# A minibinder against 7,8-dihydroneopterin aldolase

The target is 7,8-dihydroneopterin aldolase from Bacteroidota, possibly a single domain of it: MTSRIAIQNMQFHGFHGCLPEEAVIGTTYTVCVEFVFDIKTAAHNDSLEDTIDYGEVFDICKTVMLQRQKLIETVACKMFESLKKRFVMAQSIQLKLCKWHPPIDGPVEQACIILNT

The starting binder has 63 residues: MKSREEELEALLRAIRVLYRLIKADPSAREEYANYSDLREEFPGFTYHEILEAARRVIREEEQ

Modelled complex:
Amino acid sequence: MTSRIAIQNMQFHGFHGCLPEEAVIGTTYTVCVEFVFDIKTAAHNDSLEDTIDYGEVFDICKTVMLQRQKLIETVACKMFESLKKRFVMAQSIQLKLCKWHPPIDGPVEQACIILNT
Amino acid sequence: MKSREEELEALLRAIRVLYRLIKADPSAREEYANYSDLREEFPGFTYHEILEAARRVIREEEQ
Repeated sequence: MTSRIAIQNMQFHGFHGCLPEEAVIGTTYTVCVEFVFDIKTAAHNDSLEDTIDYGEVFDICKTVMLQRQKLIETVACKMFESLKKRFVMAQSIQLKLCKWHPPIDGPVEQACIILNT
Repeated sequence: MKSREEELEALLRAIRVLYRLIKADPSAREEYANYSDLREEFPGFTYHEILEAARRVIREEEQ
């Protein structure tokens, strides 16, 4: 059996971007994180210590999100590195960071960065 | 009945307050991020229109 743990669509209000007005009003960001992680020990012991704590995942993402950056690539890379550093027990990690309402002259709903180990 | 011009003036005032708070203390962004969205306060404006209003406020404040 292979297993994954996913924390889907964590929502944040962030102020990233190159435009000065983005630093004032911000926009919505969504973050999805997925871990390839063997859950058998945690399921057997029914114990939080044996799994990936999604409260802790959220807190890491929030801490990085609060640090305003110009590029969402920078945000995604910092967030991904923090997750990799904390969750060394995961076989692999996928991060998807989406910025809603990007300031593009055209009908674009989101701009996303997707990172994989 | 509020005119569109009156609604825009209210939006500009709200953004101006936010701009001045953030300029005085950048950590005010964290408080705003936990508070309410300008789109909720001003449902008659799209996000793009709010962005344009913010651009105008910044230009006026920095002259």

The target site centers on a helical stretch from P20 to I25, with nonpolar V24 and I25 near acidic E21. Around it lie H13, F15, G26, T27, L66, R68 and H101. All structures here are computer models, and their binding effects are predicted rather than measured.

Each design changes the template, the best binder so far, and is compared with it. Swaps always name binder residues.

## Helices 1, 2 and 4 around target V24 and I25

The first design is R29→V + L51→K. R29, in helix 2, lies against target F15 and A23 and hydrogen-bonds to the A23 backbone, despite the like charge of target R68 nearby. L51, in helix 4, touches target E21 and I25. The modelled interaction gets weaker. Valine keeps only F15, and lysine only I25, so the lost hydrogen bond and reduced packing may both contribute.

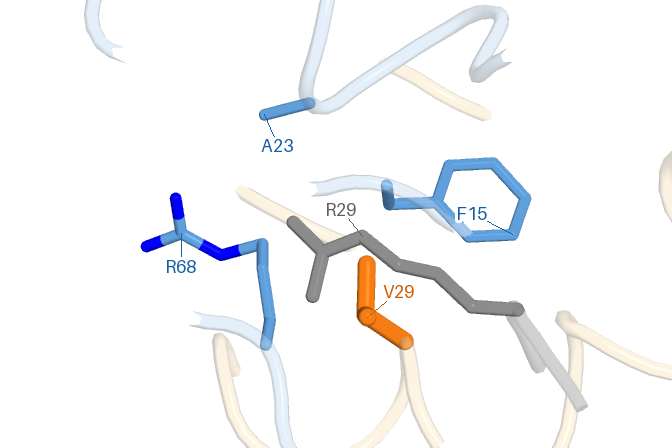
R29→V near target F15, A23 and R68, with the old side chain gray, the new one orange and target residues blue. The close-ups each come from a single predicted structure, whose polar contacts are dashed; the text follows the consensus of the predictions, so the two can differ.

I22→S + L51→E replaces a helix 1 contact with target V24, along with the leucine against target E21 and I25. This is a poorer predicted binder. Both new residues merely graze the target. Serine is probably too small to cover V24, and glutamate brings negative charge toward E21.

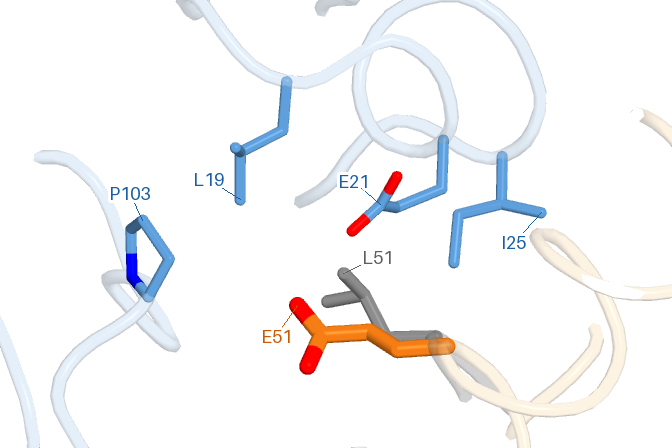
L51→E beside target E21, I25 and P103.

In I15→W + R55→N, the helix 1 isoleucine only brushes target V24, while the helix 4 arginine rests on target E21. The pair is computed to be strongly unfavorable. No reliable bound arrangement emerges. Tryptophan might crowd the interface, but there are no contacts to test that idea.

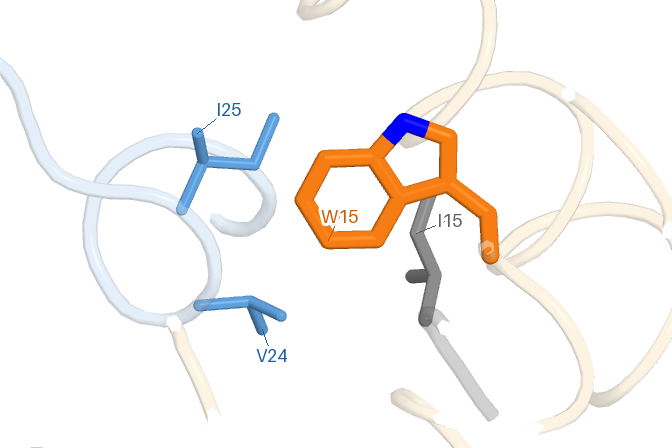
I15→W near target V24 and I25.

Y47→K + I58→T alters both ends of the helix 4 contact surface. Y47 covers target I25, G26, T27 and H101 and hydrogen-bonds to the G26 backbone, while I58 meets target P20, E21 and V24. The modelled interaction gets much weaker, and the binder's placement becomes uncertain. Giving up an aromatic ring and a nonpolar group together plausibly removes too much packing.

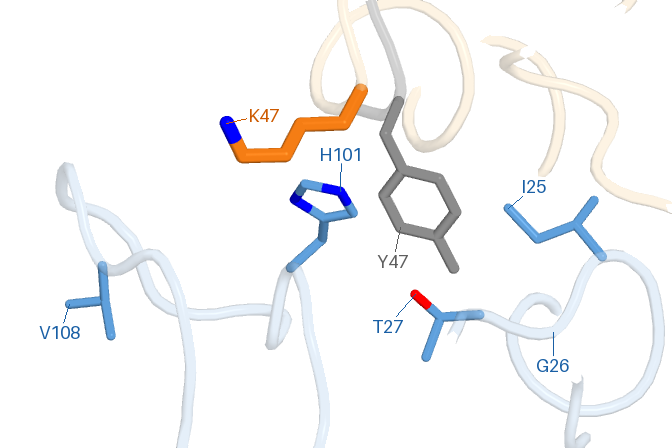
Y47→K among target I25, G26, T27 and H101.

Y47→F + L51→I removes the hydroxyl from the tyrosine bonded to target G26 and reshapes the leucine on target E21 and I25. The result is a poorer predicted binder. Isoleucine keeps both partners, but phenylalanine loses G26, and binder R39 loses its hydrogen bond to target H101. The hydroxyl seems useful, although this design does not isolate it.

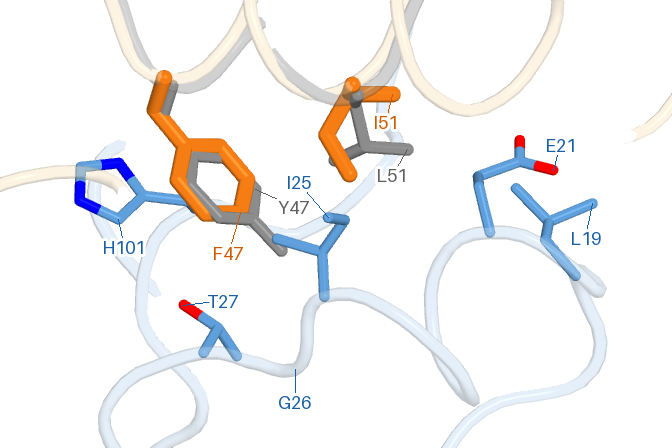
Y47→F + L51→I with target E21, I25, G26, T27 and H101.

With Y47→L + R55→N, the ring spanning target I25 to T27 and H101 goes, as does the arginine on target E21. The modelled interaction weakens. Asparagine hydrogen-bonds to E21, but leucine reaches only H101, suggesting that the new bond cannot replace the ring's broad coverage.

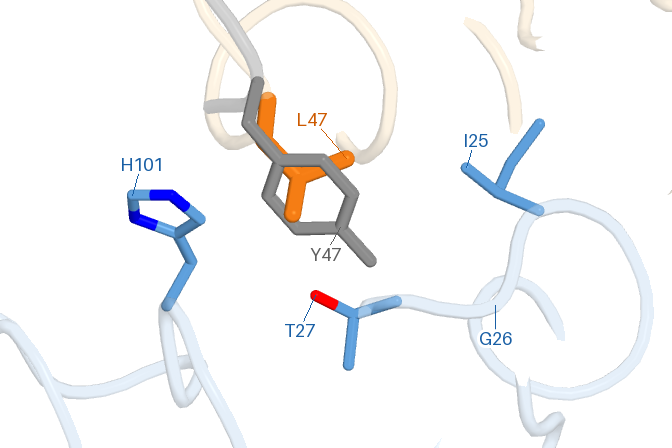
Y47→L near target I25, G26, T27 and H101.

R29→Y + I58→A changes the arginine on target F15 and A23 and the isoleucine on target P20, E21 and V24. It is a far poorer predicted binder, with no dependable docked structure. Tyrosine may miss the arginine's backbone bond, and alanine may leave a gap, but their effects cannot be separated.

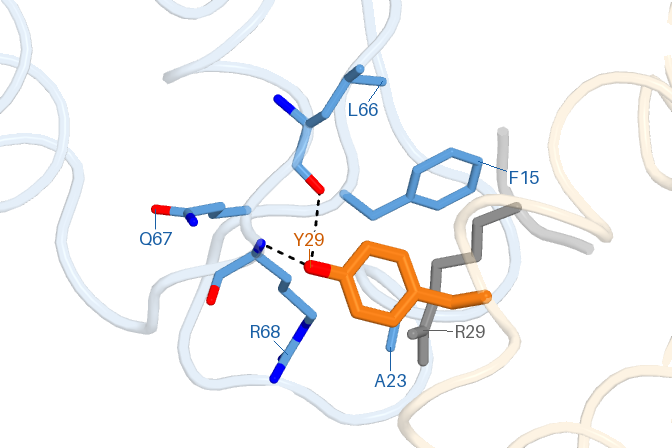
R29→Y near target F15, A23 and R68.

R29→F changes only the arginine bonded to the target A23 backbone. The swap is computed to be unfavorable. Phenylalanine contacts target F15 and R68 but loses A23, and binder contacts with target V24 and H13 slip elsewhere. The backbone bond apparently matters more than relief from like-charge repulsion.

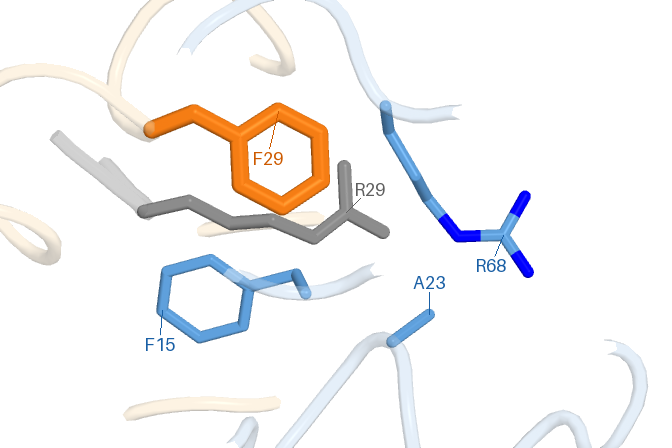
R29→F with target F15, A23 and R68.

R39→H + A54→E replaces the helix 3 arginine that hydrogen-bonds to target H101 and the helix 4 alanine against target E21. The modelled interaction becomes much weaker, leaving no trustworthy placement. A larger, acidic side chain could crowd and repel E21, and histidine may be too short to reach H101.

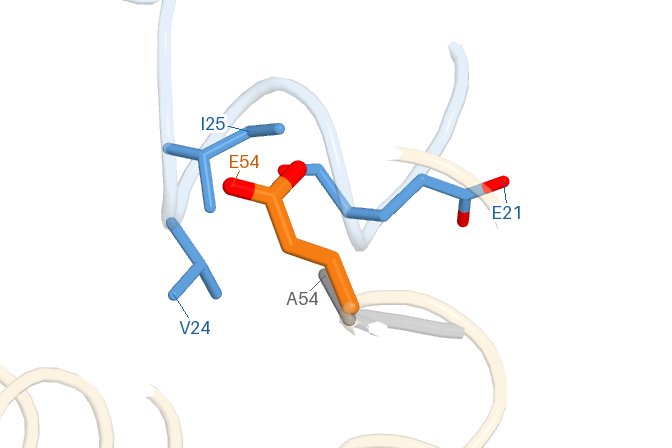
A54→E, laid onto the template's pose, beside target E21, V24 and I25.

R13→E reverses a helix 1 charge that has no consistent target partner. Predicted binding is essentially unchanged, and the template stays. Glutamate finds no steady partner either, which probably explains the tolerance.

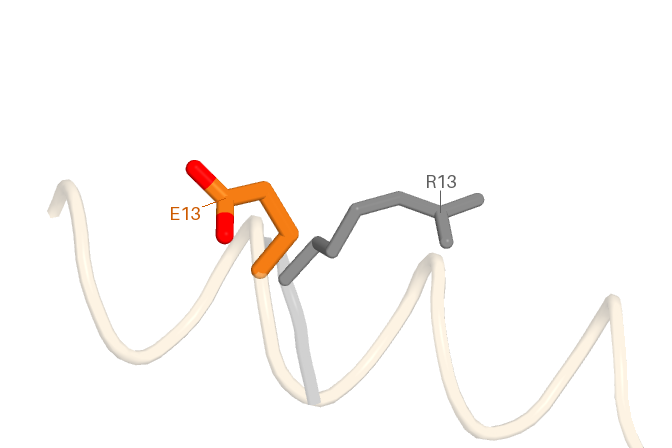
R13→E, with no target residue close enough to draw.

## The loop and helix 3 beside target H13 and F15

A33→K + N34→P changes a loop alanine on target H13 and F15 and the first residue of helix 3, which only skims target K62. This is a better predicted binder and becomes the template. Lysine retains H13, while proline nestles against target H13, F15 and I25. Binder Y35 gains a backbone-to-backbone hydrogen bond with target I25 and a hydrogen bond to target H101, although binder Y32 and R39 lose contacts. Proline suits the start of a helix and may position this backbone, but the credit belongs to the pair.

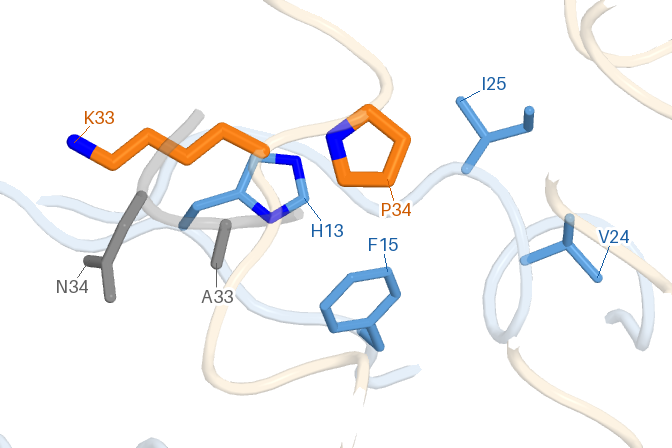
A33→K + N34→P near target H13, F15 and I25, with the old binder laid onto the new pose.

Y32→I replaces a loop tyrosine that now only grazes target H13 and F15. The modelled interaction gets stronger, and the swap is carried forward. Isoleucine settles against F15, and binder L51 picks up target E22. A compact nonpolar side chain seems to fit the shifted loop better.

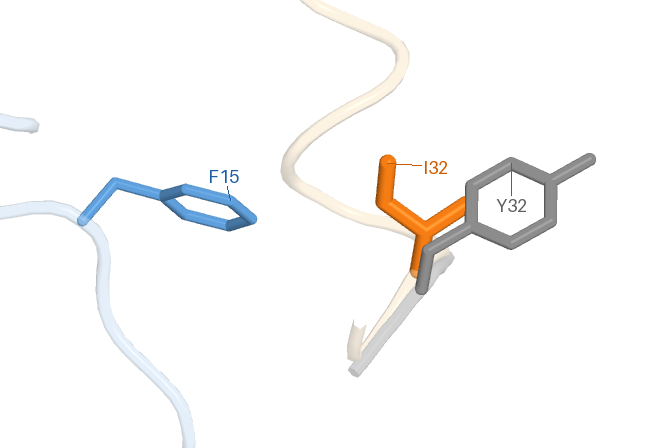
Y32→I beside target F15.

I15→R + I32→V changes the helix 1 isoleucine, now resting on target I25, and shortens the loop contact with target F15. The combination is computed to be highly unfavorable, and no convincing complex forms. Burying a charge against I25 is a plausible cause, though valine may contribute.

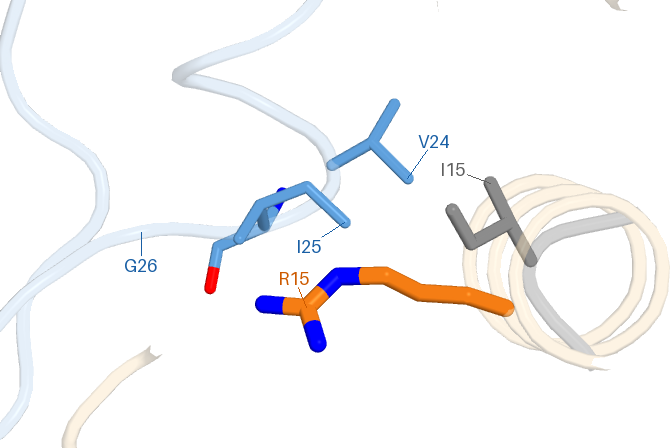
I15→R, laid onto the template's pose, near target V24, I25 and G26.

In L18→I + Y35→G, the helix 1 leucine touches target V24. The helix 3 tyrosine contacts target I25 and H101, bonding to both. The design is a better predicted binder, and both swaps join the template. Isoleucine hardly reaches V24, while glycine keeps the backbone bond to I25. Binder R39 regains target H101 and binder Y47 packs on target I25, so removing the ring may make room for its neighbors.

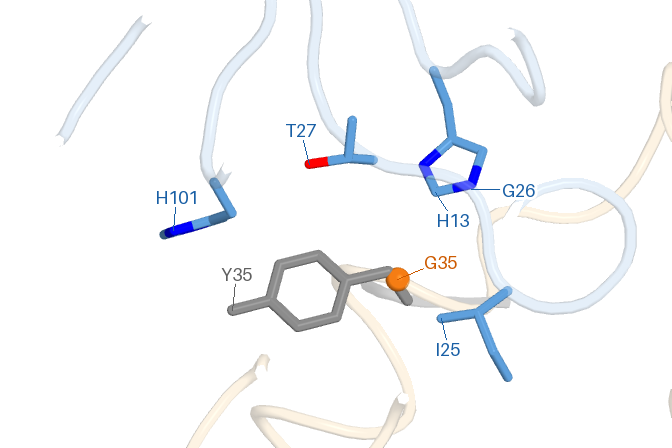
Y35→G with target I25, G26, T27 and H101.

## The flanks near target H101, L66 and H13

E30→K + Y47→H reverses the helix 2 charge against target L66 and replaces the tyrosine bonded to target G26. The modelled interaction holds about steady, and neither swap is kept. Lysine still touches L66. Histidine loses target I25 but preserves T27, H101 and the G26 bond, suggesting that a ring able to donate a hydrogen bond is what counts here.

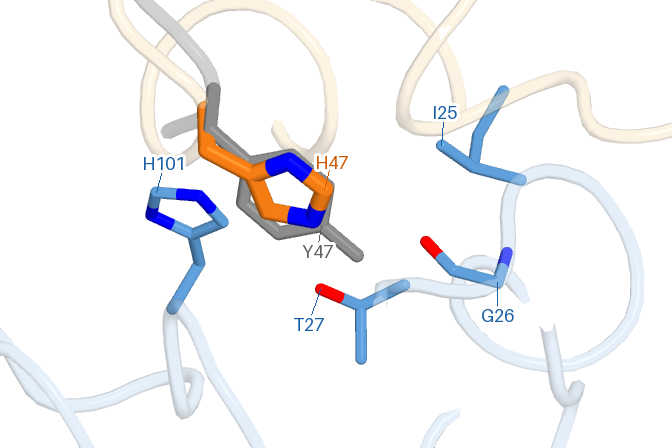
Y47→H near target I25, G26, T27 and H101.

H48→N changes a helix 4 residue without a regular target contact. The swap is computed to be roughly neutral, so the template stands. Asparagine hydrogen-bonds to the target I104 backbone, perhaps merely replacing a bond to water.

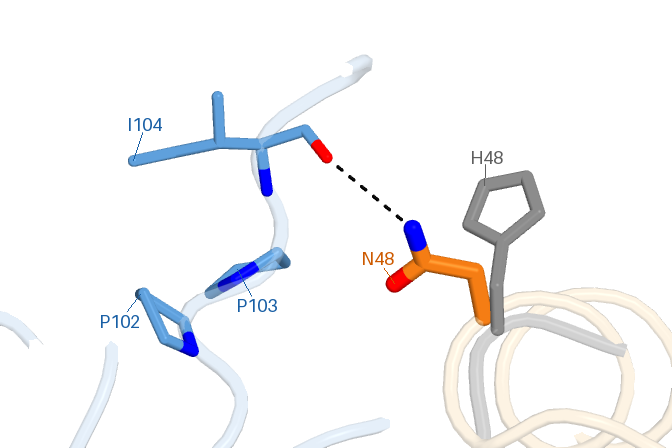
H48→N beside target P102, P103 and I104.

E30→D + K33→L shortens the residue on target L66 and replaces the loop lysine on target H13. This is a much poorer predicted binder. Aspartate keeps L66, but leucine has no steady partner. Binder P34 loses target F15 and I25, and binder I15 also loses I25. A new salt bridge from binder R55 to target E21 apparently cannot offset this disturbed packing.

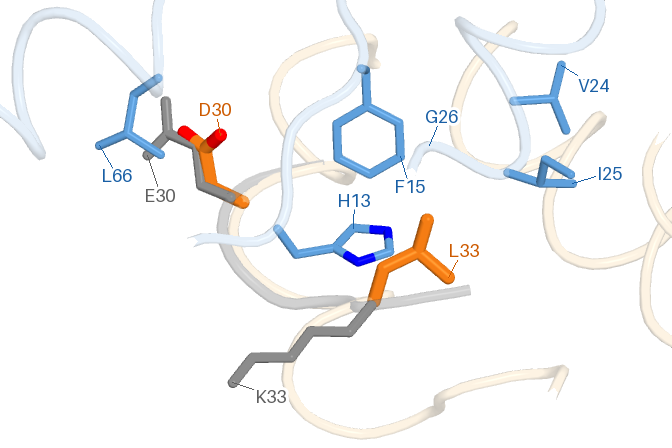
E30→D + K33→L with target H13, F15, I25 and L66.

R29→I + S36→F replaces the arginine on target F15 and A23 and a helix 3 serine that skirts target H13. The modelled interaction gets far weaker. Isoleucine keeps only F15, while the backbone of binder F36 hydrogen-bonds to H13. Binder K33 loses H13 and binder P34 loses F15, so a displaced loop may compound the missing A23 bond.

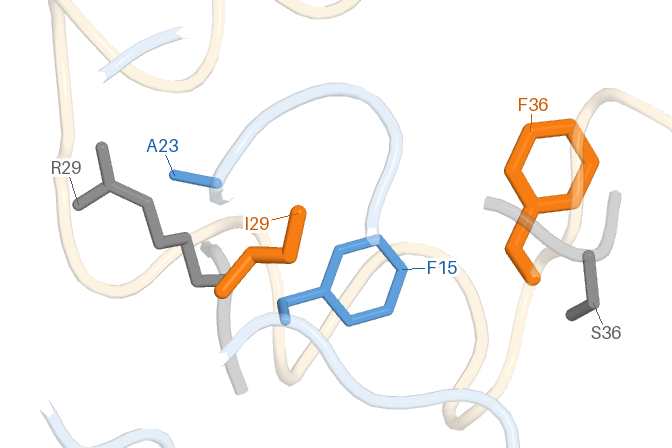
R29→I + S36→F near target F15 and A23, with the old binder laid onto the new pose.

## What this target wants from a binder

The best design carries L18→I + Y32→I + A33→K + N34→P + Y35→G. It is a far better predicted binder than the start, with a confidently modelled interface.

Its sequence is: MKSREEELEALLRAIRVIYRLIKADPSAREEIKPGSDLREEFPGFTYHEILEAARRVIREEEQ

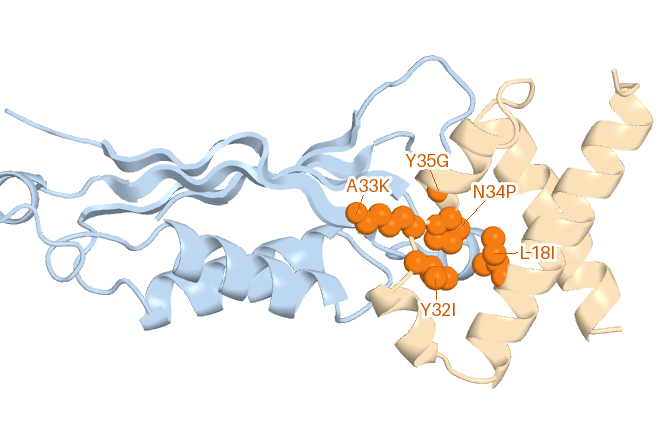
The whole final complex, with the target pale blue, the binder pale orange and side chains that differ from the start as orange spheres.

The predictions favor nonpolar cover over target V24 and I25, supplied by binder I15, Y19, I22, I50, L51 and I58, with a small A54 beside target E21. At target H13 and F15, they favor binder K33 with P34, preceded by isoleucine at 32.

They also favor hydrogen bonds to the target backbone: binder R29 to A23, the binder G35 backbone to I25, and binder Y47 to G26, where histidine appears a workable substitute. Binder R39 adds a bond to target H101.

The models argue against nonpolar or aromatic replacements for binder R29, losing the hydrogen-bonding ring at 47, and loosening the packing around P34. Bulk or charge at binder 15, charge at 51 or 54, and small residues at 22 or 58 also look risky, though these were tried only in pairs.